The target was a peptidylprolyl isomerase from Hypocreales, or possibly one domain of it: MGVTKTTHTAGNGAQPSNGDTVTIEYTGYLKDPSKPNNKGDKFDSSVGRGDFVVKIGVGQVIKGWDEGVTKMKVGEKATLDISSDYGYGAKGFPGHIPPNSDLIFDVELKNVKK

The starting antibody Fv, numbered sequentially along each chain, was: VH: DVQLQESGPSLVKPSQTLSLTCSVTGDSVFNGLWSWIRKFPGNRLEYMGYVLSFHTRYYNPSLKSRISITRDTSKNQYYLDLNSVTTEDTATYYCANSHFDYWGQGTLVTVSA VL: DIVLTQSPATLSVTPGNSVSLSCRASQSVSNEFHWYQQKSHESPRLLIKAVSTLASGIPSRFSGSGSGTDFTLSINSVETEDFGMYFCQQINRYSITFGGGTKLEIK

Predicted structure:
């Protein structure tokens, strides 16, 4: 329950505080324990579409990002393993995110701006 | 209760870009899937597309090269841009929420020289 | 992509009688299948969600059924307020489409 961060590349830059603007490259998957690295269907990615820029820690993204990304440093690459209550919850979204979906995100924190 | 309201021009000339705004109250445009739908004069509905959290977008393939749906969380609004319009884009345009249980009133856009 | 074909295009009915409206999909669809009503000068209103679940505030004279490719909206004892357009909708990961509509009108 919640979010578990697994670091693949350590960062050495700034760590975001709540309200900071972050720049992130990401790929999101529905969690599927039967697949390698628990990565099921990909449902979204910034790769090829430009990095994602958002205020973090303030409810403008799913809770798993608000809690997971605020524990990262610029330059870090990590995987966020996010339970459904920290994602899109029991309702999900018609045709896109099934109800009660756990999520896996590969993320790279590229920049933080105050 | 969620409320949605469309706004924008009622008349657009051919080859221009049609730009509409949906203003949302009672929910955040970051929290959910936000749709554009249009109704043609013959009462045919066409689902145009949605914006979802992060970079997720869906565009009807028939509109894919011409359509863009974006949002602005500071204003709690989301937008439709439809490029290179023709008279065949004359329709009533609606915005709607994730589960289609709340719709705007609709705005008629006429494309005419 | 998935085409939804509604029949009949127009249905004339005397109030008090019951009717069924058909929607056929070009390929099998999931339970993400919905029905909408649209009266003159109004926005579409969700009637039935997930094939058979009444939306909030919808009278029990409306019901939905079906699976796969064949779906039905039934109105038991049509009232004068029921006249208007009816649309079916399917949603899947690759497309969201509406049927062509059925006009329900007074006989």
């Amino acid at each position: 329950m919640g979010v578990t961060k697994t670091t693949h590349t350590a960062g050495n830059g700034a760590q975001p505080s709540n309200g900071d603007t972050v720049t992130i490259e990401y790929t999101g998957y529905l969690k599927d324990p039967s697949k390698p690295n628990n990565k099921g269907d990909k449902f979204d990615s910034s790769v090829g579409r430009g990095d994602f820029v958002v205020k973090i820690g303030v409810g403008q993204v799913i809770k798993g990002w608000d809690e997971g990304v605020t524990k990262m440093k610029v330059g870090e690459k990590a995987t966020l393993d996010i339970s459904s209550d920290y994602g899109y919850g029991a309702k999900g979204f018609p045709g896109h995110i099934p109800p009660n979906s756990d999520l896996i995100f590969d993320v790279e924190l590229k920049n933080v701006k105050k | 209760d969620v409320q949605l309201q469309e706004s924008g021009p009622s008349l657009v000339k051919p080859s221009q870009t049609l730009s509409l705004t949906c203003s949302v109250t009672g929910d955040s445009v970051f929290n959910g899937l936000w749709s554009w739908i249009r109704k043609f004069p013959g009462n045919r509905l066409e689902y145009m597309g949605y914006v979802l959290s992060f970079h997720t977008r869906y565009y009807n393939p028939s509109l894919k090269s011409r359509i863009s749906i974006t949002r602005d969380t500071s204003k709690n609004q989301y937008y439709l841009d439809l490029n290179s319009v023709t008279t065949e884009d004359t329709a009533t345009y609606y915005c709607a929420n994730s589960h289609f249980d709340y719709w705007g009133q609709g705005t008629l856009v006429t494309v005419s020289a | 992509d998935i085409v939804l074909t509604q029949s009949p295009a127009t249905l004339s009915v005397t109030p008090g009688n019951s009717v069924s409206l058909s929607c056929r999909a070009s390929q099998s669809v999931s339970n993400e299948f919905h029905w909408y009503q649209q009266k003159s000068h109004e926005s579409p209103r969700l009637l039935i969600k997930a094939v058979s679940t009444l939306a909030s505030g919808i009278p029990s004279r409306f019901s939905g059924s079906g699976s796969g490719t064949d779906f039905t909206l039934s109105i038991n004892s049509v009232e004068t307020e029921d006249f208007g357009m009816y649309f079916c909708q399917q949603i899947n990961r690759y497309s969201i489409t509406f049927g062509g509509g059925t006009k329900l009108e007074i006989k």

All structures and effects on binding were computed, and none was measured experimentally.

The first trial indicated that, should light-chain R93Y be adopted, the target would be held more weakly in the model. In CDR-L3, R93 had formed a salt bridge with target D41 and a backbone hydrogen bond with G95. The variant could not be placed reliably, so the loss of positive charge near D41 was only a possible cause. Arginine was retained.

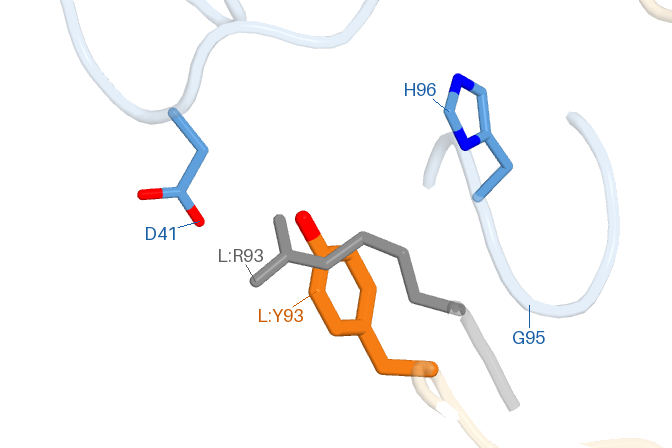
Light-chain R93Y near target D41, G95 and H96, with the old side chain in gray, the new one in orange and target residues in blue. These views use one predicted model apiece and draw its polar contacts as dashes; the text follows the consensus of the predictions, so the two can differ.

For heavy-chain L52F, predicted binding was steady. The CDR-H2 leucine had rested against target F93 and H96, and the larger ring also reached I97. Losses elsewhere, including the contact of heavy-chain L33 with target F93, may have offset this gain. The mutation was not kept.

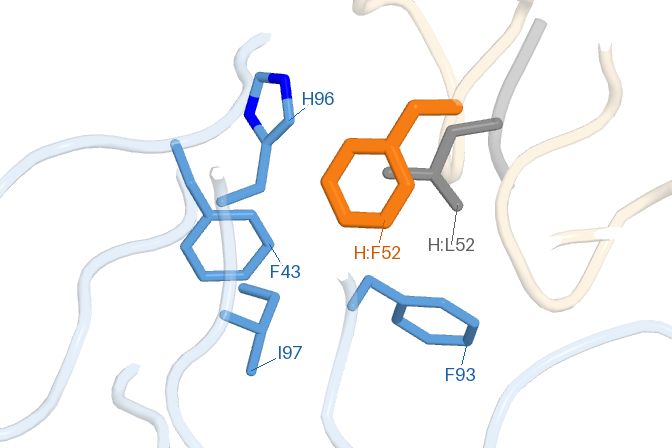
Heavy-chain L52F with target F43, F93, H96 and I97.

Heavy-chain H99W, examined next, was predicted to do little to binding. In CDR-H3, histidine had touched target K91 and P94; tryptophan covered the loop from K91 to P94 and hydrogen-bonded to the G92 backbone. However, heavy-chain H55 and T56 lost backbone hydrogen bonds to target D44, perhaps cancelling the benefit. The starting sequence remained the best design so far.

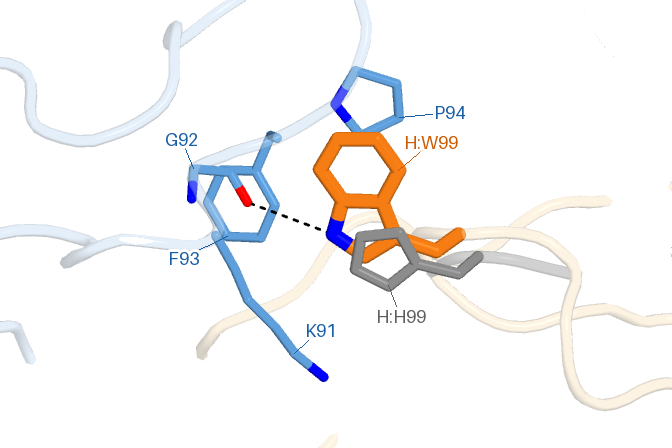
Heavy-chain H99W beside target K91, G92, F93 and P94.

The computed change for heavy-chain G32D+R57L was a decrease in binding, and the pair was discarded. G32 in CDR-H1 had only grazed target F93, as had R57 in CDR-H2 with target R49. These marginal contacts did not explain the result, and the variant gave no dependable structure from which to judge either mutation.

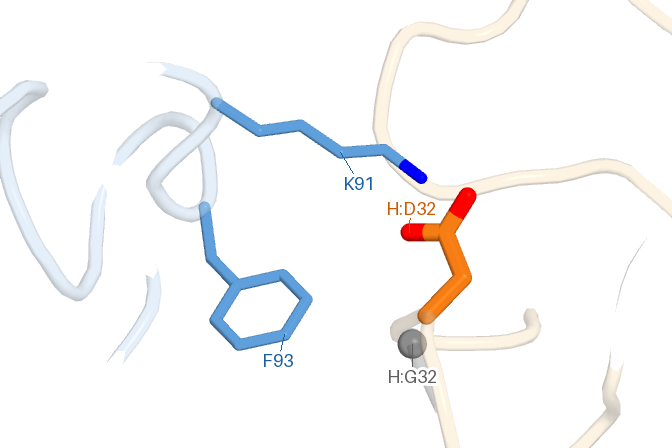
Heavy-chain G32D near target K91 and F93.

The predicted verdict on heavy-chain G32R + light-chain I91T was essentially unchanged binding. Like glycine, the arginine scarcely met target F93. The CDR-L3 threonine kept isoleucine's contact with target P94 and gained a backbone hydrogen bond to G95, while light-chain R93 lost its own bond to that residue. Contacts seemed to have been exchanged without net benefit, and neither mutation was carried forward.

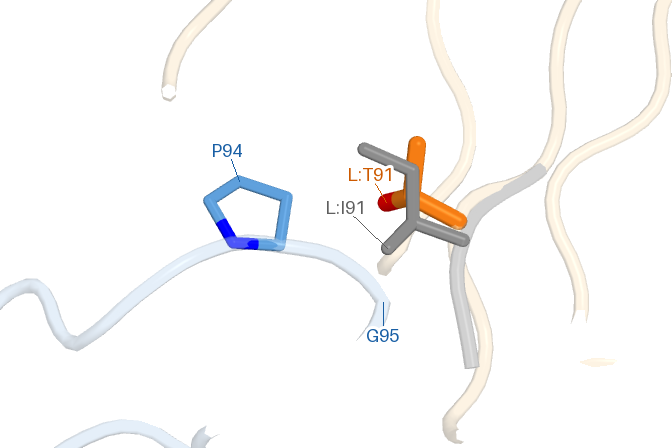
Light-chain I91T with target P94 and G95, the old binder laid onto the new pose.

Were the binder to take on heavy-chain H55R, the model indicated, binding would hardly change. Arginine preserved this CDR-H2 position's backbone hydrogen bonds to target Y26, D44 and R49 and its packing against Y26 and F52. It lost contact with target S46 but added bonds to the R49 and D51 backbone. Reliance on main-chain atoms may explain the tolerance, and histidine stayed.

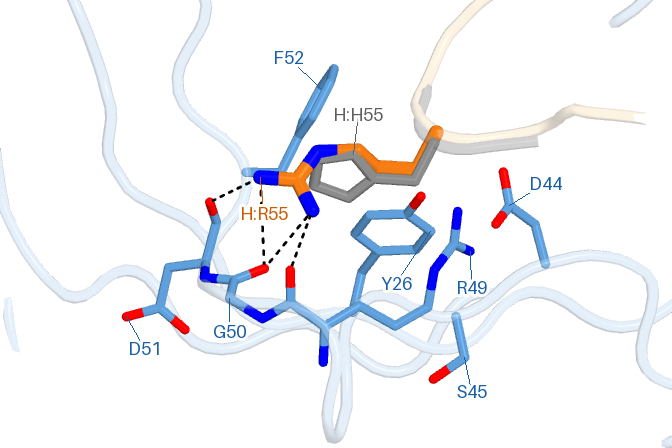
Heavy-chain H55R among target Y26, D44, S45, R49, G50, D51 and F52.

Should heavy-chain F54I+H55N be adopted, the target was expected to be held more weakly. At CDR-H2 position 54, isoleucine still touched the aromatic pocket that phenylalanine had occupied, lined by target Y26, F52, W65 and F105. Asparagine lost histidine's contacts with target Y26, S46 and G50. Poorer filling of the pocket, the thinner network beside it, or both could have been responsible. The pair was rejected.

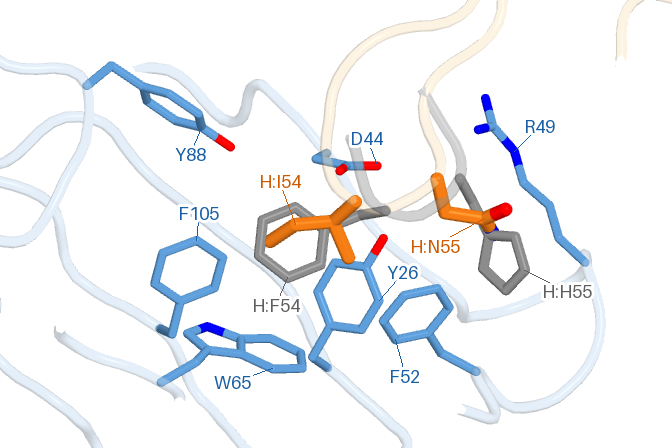
Heavy-chain F54I+H55N with target Y26, D44, R49, F52, W65, Y88 and F105.

For heavy-chain F30Y, modelled binding stayed about level. The CDR-H1 ring continued to lie against target V54 and Q60 and now also met target F52. The added hydroxyl found no hydrogen-bond partner on the target, which may be why it brought no advantage. Phenylalanine was retained.

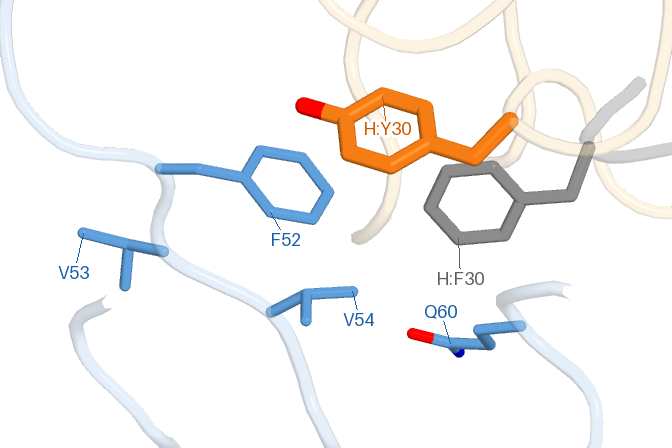
Heavy-chain F30Y beside target F52, V53, V54 and Q60.

A trial of heavy-chain F54V returned a prediction of reduced binding. No trustworthy arrangement of the complex emerged, so valine's contacts were unknown. Although hydrophobic, it is much shorter than phenylalanine and probably could not fill the space among target Y26, F52, W65 and F105. The best design so far was unchanged.

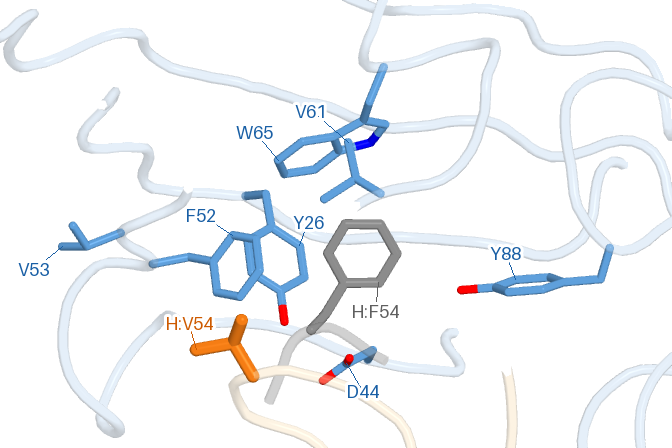
Heavy-chain F54V laid onto the earlier design's pose, with target Y26, D44, F52, V53, V61, W65 and Y88.

The change computed for heavy-chain L33W + light-chain R93L was a large decrease in binding. L33 in CDR-H1 had lain against target F93, where tryptophan might have been too bulky, while leucine could not reproduce the salt bridge of light-chain R93 with target D41. The variant's placement was uncertain and the effects could not be separated. Both mutations were dropped.

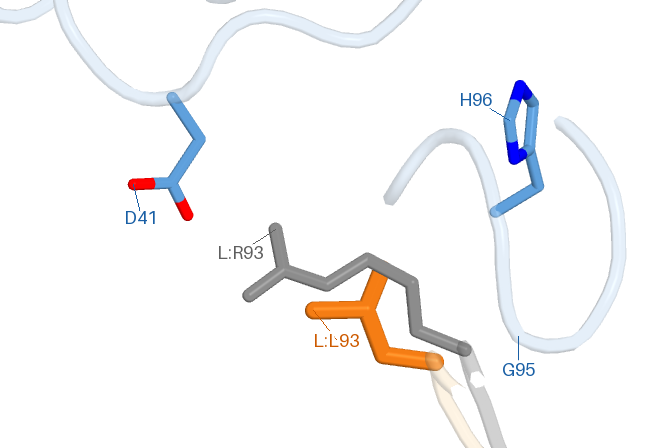
Light-chain R93L laid onto the earlier design's pose, near target D41, G95 and H96.

The model's verdict on heavy-chain F54D was greatly reduced binding, and it too was dropped. No reliable complex was obtained. Aspartate removed the ring that had nested among the target's aromatic residues and offered a charge that is costly to bury, which plausibly explained why it fared even worse than valine.

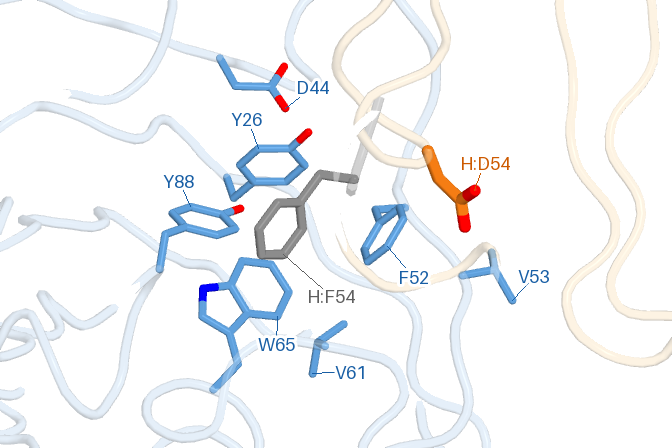
Heavy-chain F54D laid onto the earlier design's pose, with target Y26, D44, F52, V53, V61, W65 and Y88.

Were the binder to take on heavy-chain N31I+H99Y, the predicted result would be an improvement in binding. In CDR-H1, asparagine had only brushed target G59, whereas isoleucine made a hydrophobic contact with V61. Tyrosine kept histidine's contacts with target K91 and P94, reached F93 and hydrogen-bonded to the G92 backbone. Tryptophan had made similar contacts without a gain, and neither new mutation was tested alone, so the credit belonged to the pair. This variant became the best design so far.

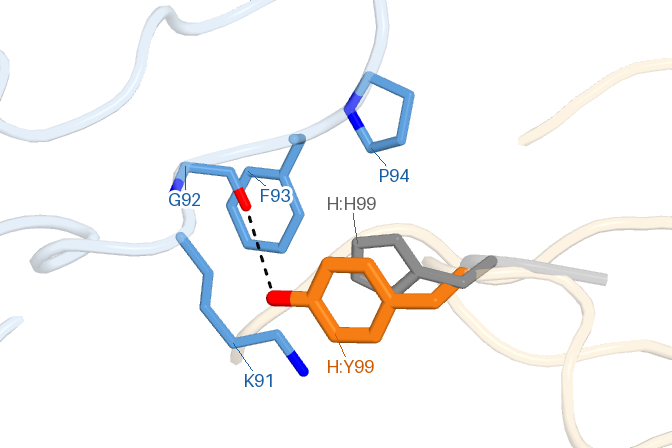
Heavy-chain H99Y with target K91, G92, F93 and P94.

Should heavy-chain Y99D be adopted in this new background, the target was predicted to be held less tightly. Aspartate formed a salt bridge with target K91 but gave up the ring's packing on K91, F93 and P94 and its hydrogen bond to G92. An ion pair at the surface, competing with water, was apparently a poor substitute for covering the loop. Tyrosine was kept.

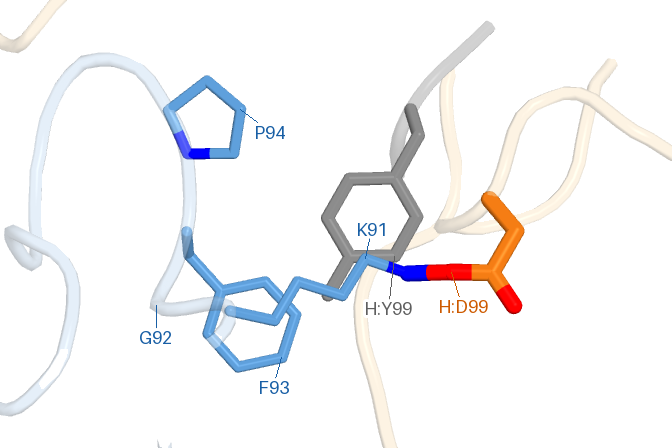
Heavy-chain Y99D beside target K91, G92, F93 and P94.

For heavy-chain F30Y, now tested alongside N31I+H99Y, computed binding was steady. Phenylalanine had touched target F52, V54 and Q60, whereas tyrosine retained only Q60, and light-chain R93 lost its salt bridge to target D41. The contacts did not explain why these losses cost so little, but cautioned against treating that bridge as indispensable. The mutation was set aside.

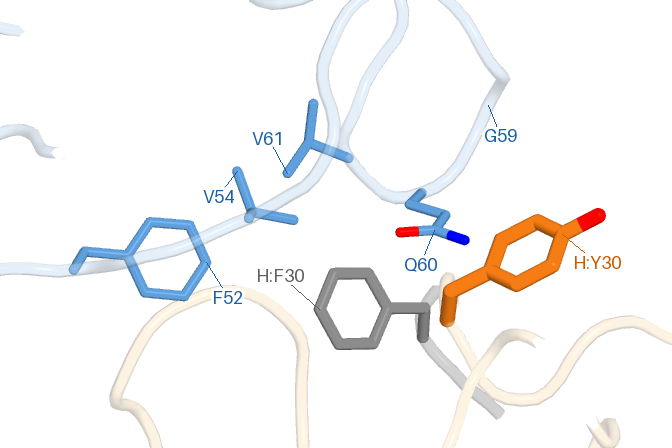
Heavy-chain F30Y near target F52, V54, G59, Q60 and V61.

Revisited in the same background, heavy-chain L52F was predicted to enhance binding. The ring kept leucine's contacts with target F93 and H96 and extended to I97 and F43, the latter not reached in the earlier trial. Heavy-chain S28 and I31 also engaged target Q60, although some contacts elsewhere were lost. The benefit of filling this largely hydrophobic patch thus appeared to depend on the rest of the binder. The mutation joined the best design so far.

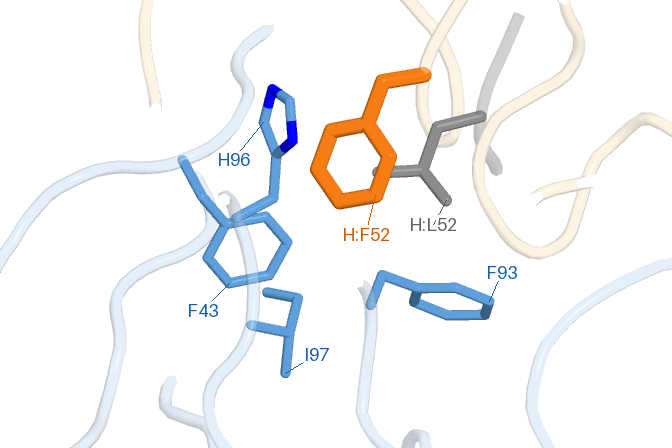
Heavy-chain L52F among target F43, F93, H96 and I97.

The modelled change for heavy-chain S98R was a large fall in binding. Both serine and arginine touched target F93 from CDR-H3, but with arginine, heavy-chain Y99 lost contact with F93, heavy-chain I31 with target Y88, and light-chain I91 with target P94. The long, charged side chain may have unsettled its neighbours where a small one had fitted. Serine was retained.

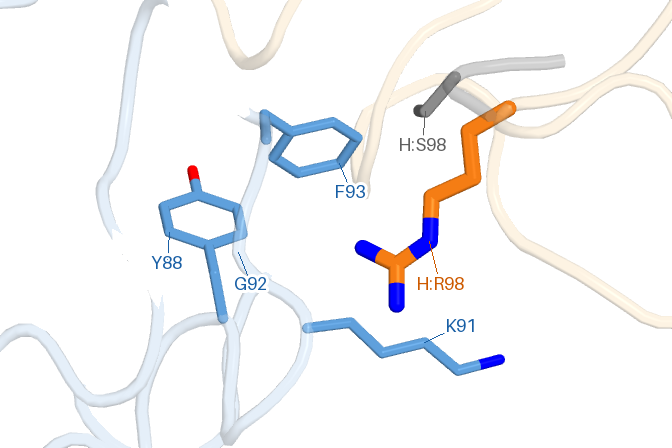
Heavy-chain S98R with target Y88, K91, G92 and F93.

The computed verdict on heavy-chain L33Y+F54P was reduced binding. Leucine had by then made only glancing contacts; tyrosine settled against target F93 and H96 and hydrogen-bonded to the P94 backbone. Proline still touched target Y26 and F52 but lost phenylalanine's contacts with V61 and W65 and its backbone hydrogen bond to D44, consistent with proline's lack of an amide hydrogen. Heavy-chain S28 and I31 also left target Q60. Proline seemed the likelier cause, though it was not isolated, and neither mutation was kept.

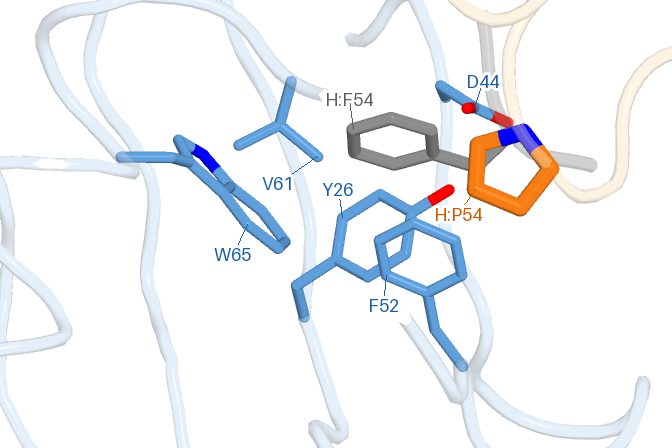
Heavy-chain F54P near target Y26, D44, F52, V61 and W65.

Were the binder to take on heavy-chain F54Y, the expected result would be an improvement in binding. Tyrosine preserved the packing against target Y26, F52, V61 and W65 and the backbone hydrogen bond to D44, while adding a bond to the I62 backbone. A ring that filled the pocket and satisfied a polar group within it probably outweighed the lost hydrogen bond between heavy-chain S53 and target D44. The mutation was accepted.

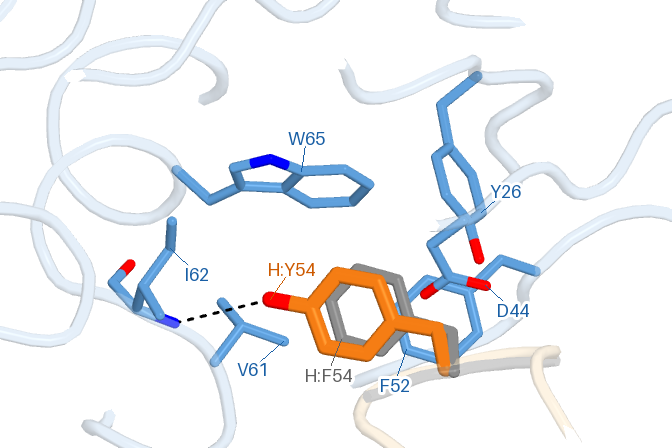
Heavy-chain F54Y with target Y26, D44, F52, V61, I62 and W65.

The best design overall carried heavy-chain N31I+L52F+F54Y+H99Y and an unaltered light chain. It was predicted to bind far better than the starting antibody, with moderate confidence in the modelled interface. Its sequence was: VH: DVQLQESGPSLVKPSQTLSLTCSVTGDSVFIGLWSWIRKFPGNRLEYMGYVFSYHTRYYNPSLKSRISITRDTSKNQYYLDLNSVTTEDTATYYCANSYFDYWGQGTLVTVSA VL: DIVLTQSPATLSVTPGNSVSLSCRASQSVSNEFHWYQQKSHESPRLLIKAVSTLASGIPSRFSGSGSGTDFTLSINSVETEDFGMYFCQQINRYSITFGGGTKLEIK

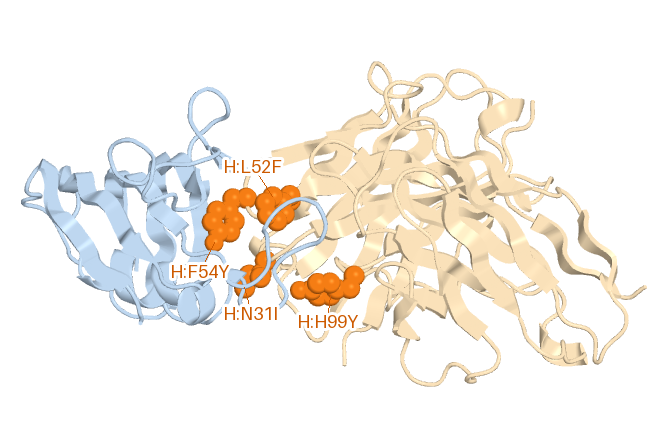
The whole final complex, with the target in pale blue, the binder in pale orange and side chains that differ from the start as orange spheres.

The predictions favored, above all, an aromatic ring at heavy-chain position 54, in the pocket formed by target Y26, F52, V61 and W65, preferably a tyrosine able to bond to the I62 backbone. Around it, heavy-chain S53 hydrogen-bonded to target Y88, and H55 and T56 anchored CDR-H2 near target D44, with arginine tolerated at position 55. Phenylalanine at heavy-chain 52 suited the patch of target F43, F93, H96 and I97, but only once isoleucine at 31 and tyrosine at 99 were present. That pair supplied a hydrophobic contact with target V61 and a ring across the K91 to P94 loop. Either phenylalanine or tyrosine served at heavy-chain 30.

The predictions also favored keeping a small residue at heavy-chain 98 and arginine at light-chain 93, near target D41. They argued against smaller or charged side chains at heavy-chain 54, arginine at 98, and exchanging the ring at 99 for an acid. Hydrogen bonds appeared most useful against this target when they were added to well-fitted hydrophobic packing.